Designing a minibinder for a Bacteroides 4'-phosphopantetheinyl transferase superfamily protein

Target sequence: MKLIFELDNIKIWGEEICLQPDEPMRAAEQRTAAEMVRSIFGPDFAIDHNTDGAPEVHGTGAEISVSHGAGMVIIAVAPEGHHIGVDIEAPRPQLQRVARRFVSADDSASLSLLQLWTGKEAAFKAAGISGLYISDIPITGSGSSAVAHLPDGRLLSVHYHDMPERSLIALAEGGDGSPAGSKP

Starting binder, 66 residues: QPDFAKDRWGYERLLRFFEQQQQQRQQQGDPITLEEFRDLFELFFPHYPADDADELYRYLLARFQQ

A model of the two together, with the target as the first chain:
Amino acid sequence: MKLIFELDNIKIWGEEICLQPDEPMRAAEQRTAAEMVRSIFGPDFAIDHNTDGAPEVHGTGAEISVSHGAGMVIIAVAPEGHHIGVDIEAPRPQLQRVARRFVSADDSASLSLLQLWTGKEAAFKAAGISGLYISDIPITGSGSSAVAHLPDGRLLSVHYHDMPERSLIALAEGGDGSPAGSKP
Amino acid sequence: QPDFAKDRWGYERLLRFFEQQQQQRQQQGDPITLEEFRDLFELFFPHYPADDADELYRYLLARFQQ
Repeated sequence: MKLIFELDNIKIWGEEICLQPDEPMRAAEQRTAAEMVRSIFGPDFAIDHNTDGAPEVHGTGAEISVSHGAGMVIIAVAPEGHHIGVDIEAPRPQLQRVARRFVSADDSASLSLLQLWTGKEAAFKAAGISGLYISDIPITGSGSSAVAHLPDGRLLSVHYHDMPERSLIALAEGGDGSPAGSKP
Repeated sequence: QPDFAKDRWGYERLLRFFEQQQQQRQQQGDPITLEEFRDLFELFFPHYPADDADELYRYLLARFQQ
């Protein structure tokens, strides 16, 4: 397990997936994520999922986001109350073929399709909004730093980290931005 | 018959994305095609059999054509 990068109080851990004999990739991804959580937090900790299906680790005082792609599992760890989301993706020809389905008119033209996809996925995870679609999240900016625009008016910071083989990690974060007073 | 229980987060995103696109695009005459859905499915669920995408597409079409 390796610390890939750190941004303020947010740490991004990564581990390569090593398939065991006859092990399905999905099982290997889950096993790798579980091993990482035990290494980060201790042997008694495990990943649970909330009612929306998002991964959580109880009793740590930390927030997590999990992604798998490019032969790796990535876990972002932030202090409690931080809204974070992480996504890792390899270059995929599918992105160009379905770009019109997820690219919004307000997306910055200087961002690649891989940046838009990973940025929107990371922002979706960080947002915590029920019923949010990735096509509803414009990403603006250029280079390795961008902004995701949530439909409730919040802005999330999006940070890109280049990986081998032209793969990309996107980290979306927005401090302790608990929504003011509204109920769903 | 795909079992998405372990990939629930990806399934919920794909389901909601399909629902939004069908409601908006069907009225405009541009519904999601099977080919587009296969690409989206691959993006959300790498390593699933390709036939799972076709099965899910047919299920979702039947569910949202009313």

The binder's first helix runs along the target's G53, E121, F124 and the loop from G131 to D136. Its second helix covers the target's L95, V98 and W117, beside basic R92, R97, R100 and R101. All structures and outcomes here are computed, and none is confirmed by experiment. Each variant alters the running best, initially the starting binder.

Q: What does R16L/E19D/L40K do to the starting binder?

A: Computed binding goes down sharply. Binder R16 lay against target G131 and Y133, E19 grazed Y133, and L40 rested on target V98. The variant cannot be placed reliably, so its contacts are unknown. A charged lysine facing hydrophobic V98 is one plausible cause.

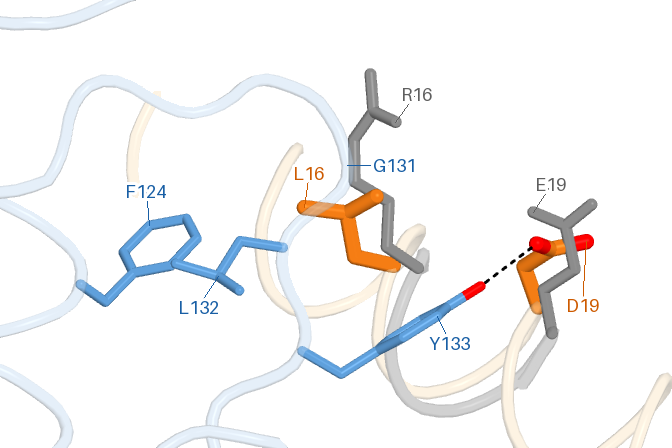
R16L and E19D near target F124, G131 and Y133, with old side chains gray, new ones orange and target residues blue. Only one of the repeated predictions is pictured each time, with dashes for its possible hydrogen bonds; the text follows the consensus of the predictions, so the two can differ.

Q: How does F17M/E42Q/L43E/F44K fare?

A: It is expected to be a much weaker binder. Binder M17 loses phenylalanine's contact with target I134, and Q42 trades a salt bridge with target R92 for a backbone hydrogen bond. Binder L43 and F44 both covered target W117. Now E43 sits near the target's like-charged E89, while K44 leaves W117 for salt bridges with target D87 and E121. Those bridges probably cannot repay the lost hydrophobic cover.

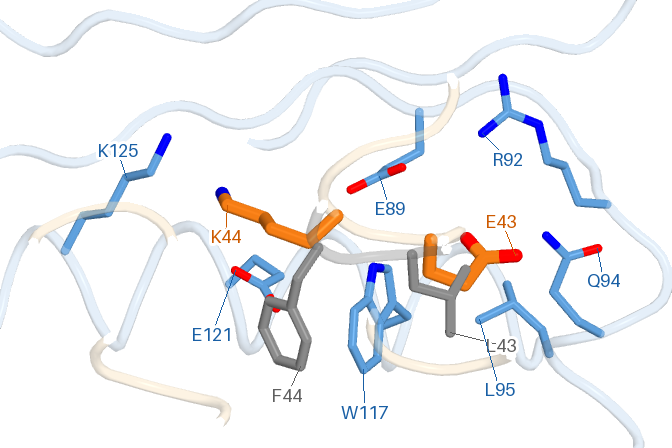
L43E and F44K among target E89, L95, W117 and E121.

Q: What about W9Q alone, in the first helix?

A: Computed binding is essentially unchanged, and the starting binder stays. Glutamine keeps tryptophan's contacts with target G53 and A54 but loses F124 and K125, so the large ring appears dispensable.

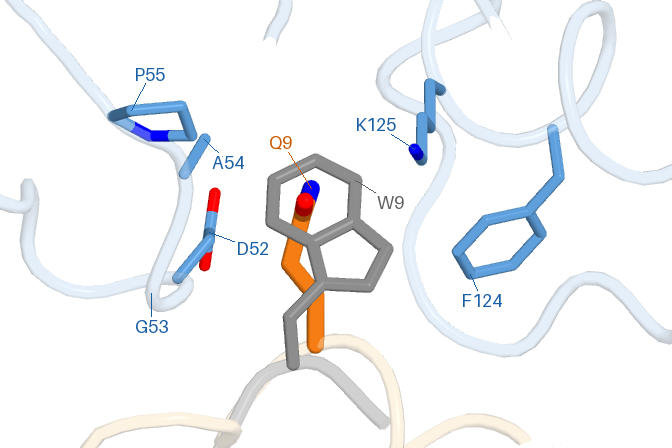
W9Q beside target G53, A54, F124 and K125.

Q: What follows from R8W/E36D/E42P?

A: This is computed to be unfavorable. Binder W8 shifts arginine's backbone hydrogen bond from target T51 to D52 and lies against D52 and G53. Binder D36 retains the salt bridges to target R100 and R101. Binder P42 loses the bridge to target R92 and, lacking a backbone NH, may disturb the second helix.

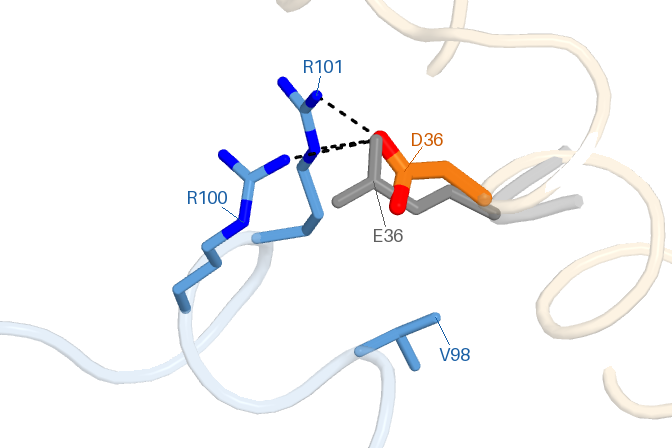
E36D beside target V98, R100 and R101.

Q: Where does W9E/L40F/E42Q lead?

A: Computed binding goes up, making this the running best. Where binder L40 touched only target V98, F40 also reaches R101, F102 and W117. Binder Q42 gives up the R92 salt bridge for hydrogen bonds to that target residue's backbone and to Q94, while E9 only brushes target G53 and K125. Fuller hydrophobic packing at 40 is a likely contributor, though it is not tested alone.

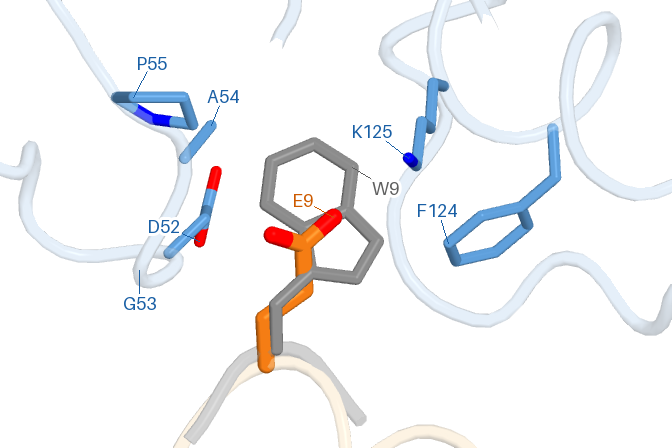
W9E near target G53, A54, F124 and K125.

Q: What does a hydroxyl do in F44Y?

A: It is computed to be favorable, and Y44 is carried forward. The ring still lies on target W117 and now also touches and hydrogen-bonds to target E121. Tyrosine seems to satisfy both neighbors, whereas the earlier lysine reached the acid but abandoned the tryptophan.

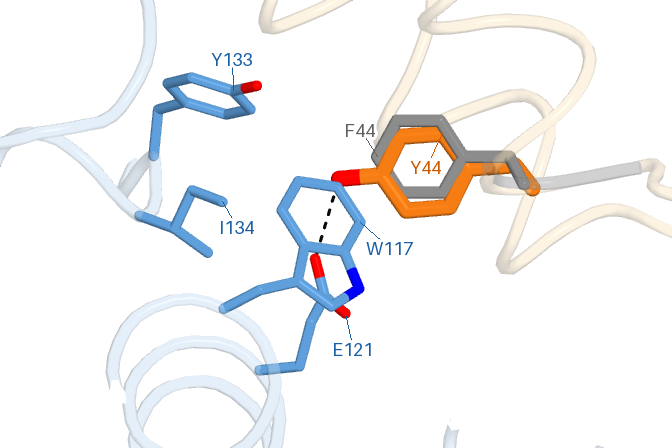
F44Y beside target W117 and E121.

Q: How does D7R/D30S/F40Y compare?

A: The variant is expected to be a weaker binder. Binder D7 formed a salt bridge with target R26, where R7 puts like charges together. Binder S30 has only hydrogen bonds in place of salt bridges to target R100 and R101. Binder Y40 keeps target V98 and W117 but loses R101 and F102. Removing acids from beside arginines could explain the decline, as could the altered packing.

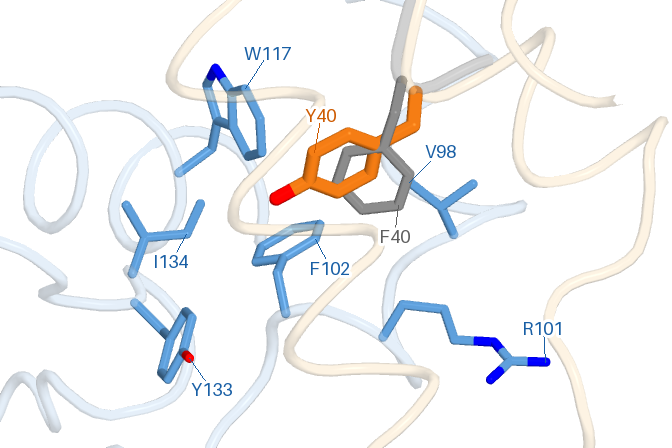
F40Y among target V98, R101, F102 and W117.

Q: What happens with F17V/Q20E/Q23E/Q24K along the first helix?

A: Computed binding rises, and all four replacements enter the running best. Binder V17 gives up phenylalanine's contacts with target R101 and Y133. Binder E20 keeps glutamine's contacts with target Y133 and S135 and adds hydrogen bonds to the I134 and S135 backbone, although it sits near acidic D136. Positions 23 and 24 had no steady partners. Now binder E23 hydrogen-bonds to target Y133, and K24 bonds to S135 and forms a salt bridge with D136. This polar network plausibly outweighs the lost ring.

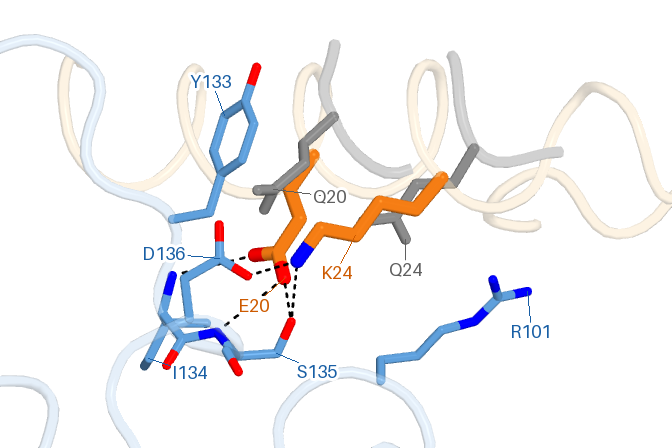
Q20E and Q24K along target Y133, I134, S135 and D136.

Q: And F4Y/G10P/E12R/R16L?

A: The set is computed to be favorable and becomes the running best. Binder L16 adds target F124 to the G131 contact that arginine made, and R12 settles against target D52, which the like-charged glutamate only grazed. Either could help. Positions 4 and 10 have no lasting target contact before or after, so contacts cannot explain any part they play. R16L also appeared in the first variant, whose decline may therefore come from its other replacements.

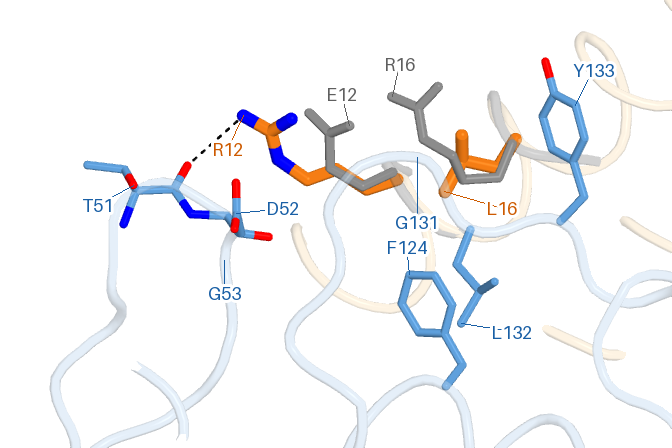
R16L and E12R near target D52, F124 and G131.

Q: What is the effect of R13A/L16F/E19D/E20L?

A: Computed binding goes down. Binder A13 loses arginine's salt bridge to target E121 and most of its contact with F124, while F16 keeps leucine's partners. Binder E19 hydrogen-bonded to target Y133 in the running best, but the shorter D19 loses touch. Binder L20 still meets Y133 yet cannot supply glutamate's bonds to I134 and S135. The missing polar links probably account for the decline.

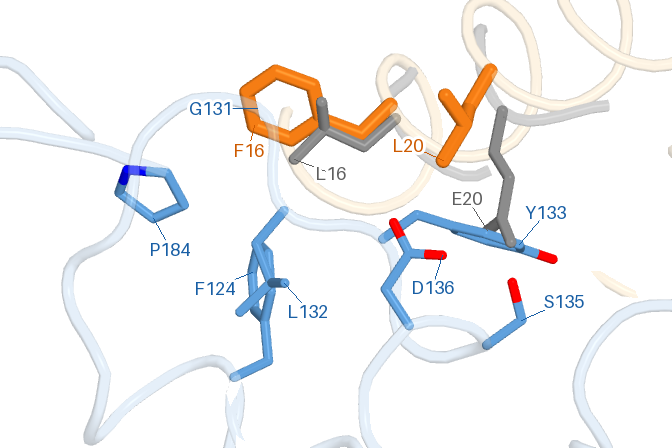
L16F and E20L near target F124, G131, Y133 and S135.

Q: What does E36I do by itself?

A: Computed binding holds about level, and E36 stays. Isoleucine keeps the packing against target V98 and R101 while dropping the salt bridges to R100 and R101. Those bridges seem expendable, perhaps because binder D30 pairs with the same arginines.

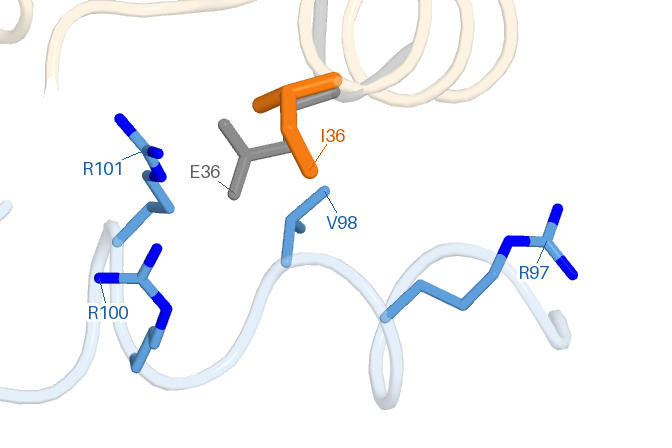
E36I beside target V98, R100 and R101.

Q: How does R13A/E20I/K24N/H47D turn out?

A: A weaker binder is expected. Binder A13 again gives up the salt bridge to target E121. Binder I20 keeps only target Y133, and N24 loses lysine's links to S135 and D136. Binder D47 touches target M25 as histidine did, but brings negative charge near target E29. Again, hydrophobic contact at 20 seems a poor substitute for hydrogen bonds, though the blame cannot be separated.

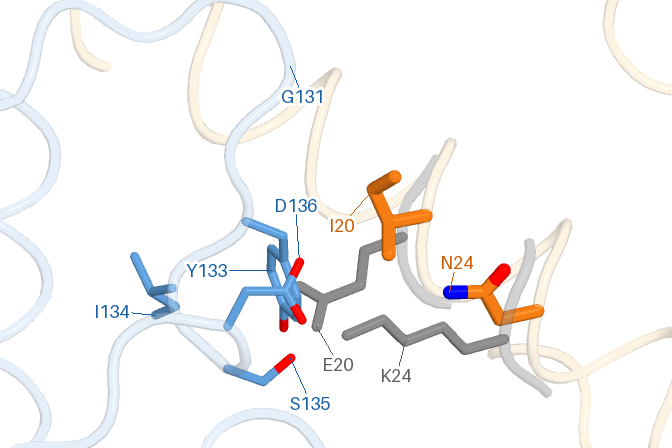
E20I and K24N along target Y133, I134, S135 and D136.

Q: What comes of R13L/E19Q/D39N/F40H?

A: This is computed to be strongly unfavorable, with no dependable bound arrangement to inspect. Binder L13 and N39 lack the charges that paired with target E121 and R97. Binder Q19 could in principle still bond to target Y133, but H40 is smaller and more polar than the phenylalanine that covered target V98 and W117. Several losses may add up.

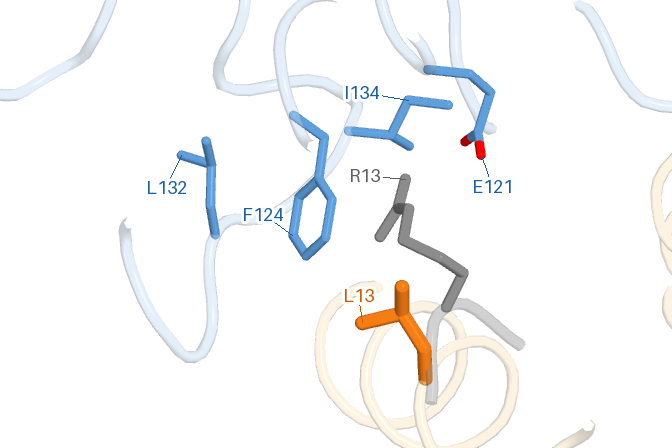
R13L, overlaid on the earlier design's pose, near target E121 and F124.

Q: What about R8S/E36T/L43A/Y44T?

A: Computed binding falls steeply, and the variant's placement is too uncertain to give contacts. Binder R8 bonded to the backbone of target N50 and T51, and E36 paired with target R100 and R101. Binder L43 covered target L95 and W117, while Y44 joined W117 to E121. Since position 36 tolerated isoleucine, shrinking 43 and 44 is the more likely cause, possibly along with shortening 8.

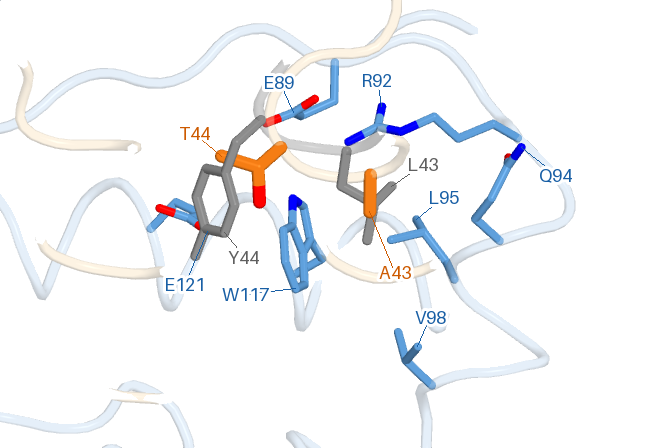
L43A and Y44T among target L95, V98, W117 and E121.

Q: What does R13Y/E36W/D39N do?

A: It is expected to be a far weaker binder, and no trustworthy complex emerges. The replacements remove the charges facing target E121, R100, R101 and R97, and the new rings may crowd the interface. Every variant lacking binder R13 is computed to be unfavorable, though each carries other replacements too.

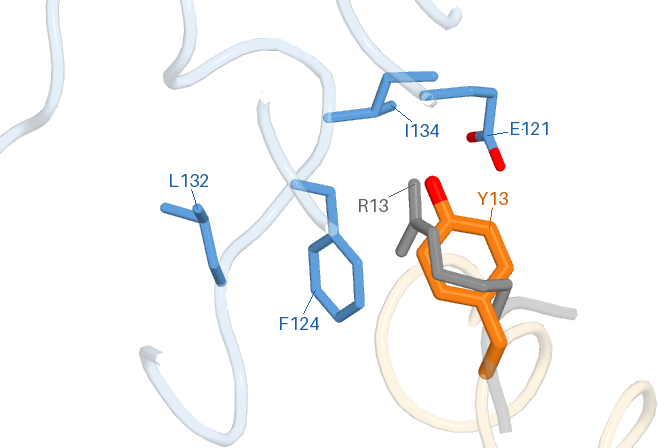
R13Y, overlaid on the earlier design's pose, near target E121 and F124.

Q: What happens with T33E, in the loop between the first two helices?

A: The change is computed to be roughly neutral and is not kept. Both threonine and glutamate merely skim target R101, so the added charge apparently finds no partner.

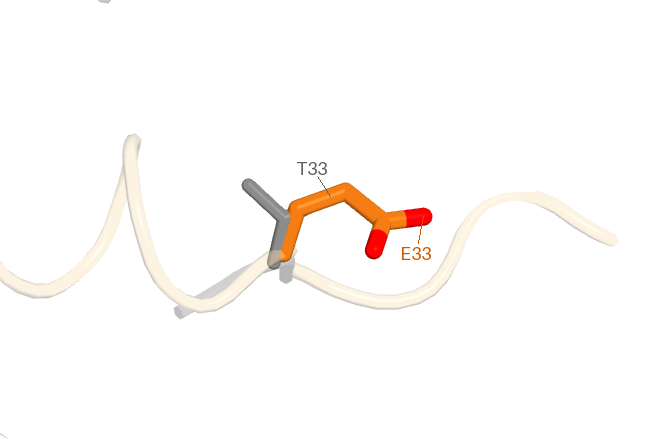
T33E, with no target residue near enough to be drawn.

The best design overall combines W9E/L40F/E42Q, F44Y, F17V/Q20E/Q23E/Q24K and F4Y/G10P/E12R/R16L. It is expected to be a much stronger binder than the start, and its interface is predicted with confidence.

Final binder: QPDYAKDREPYRRLLLVFEEQQEKRQQQGDPITLEEFRDFFQLYFPHYPADDADELYRYLLARFQQ

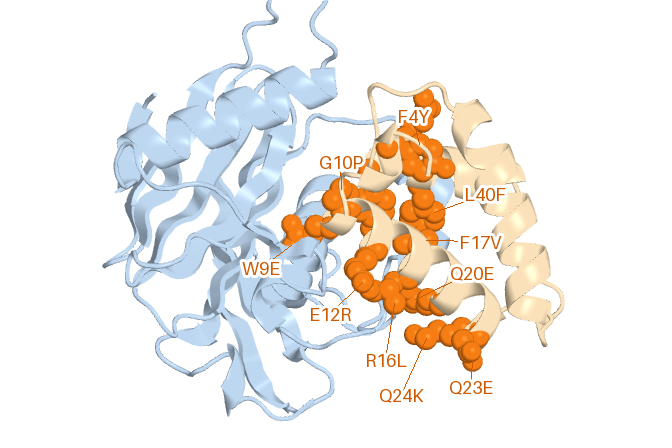
The final complex, with the target pale blue, the binder pale orange and side chains that differ from the start as orange spheres.

The predictions favor substantial hydrophobic side chains over the target's L95, V98 and W117: binder F40, L43 and Y44, whose hydroxyl also reaches target E121. Tyrosine at 44 is the only gain isolated by a single replacement, so the other preferences are inferred from groups.

Along the first helix, they favor binder R13 against target E121, L16 against F124, and the polar E19, E20 and K24 along the target's Y133 to D136. Acids at binder 30 and 39 complement target R100, R101 and R97. Positions 9, 33 and 36 each tolerate a change of chemistry.

The predictions argue against charged or small residues at binder 40, 43 and 44, proline at 42, hydrophobic replacements at 20, and removing the positive charge at 13.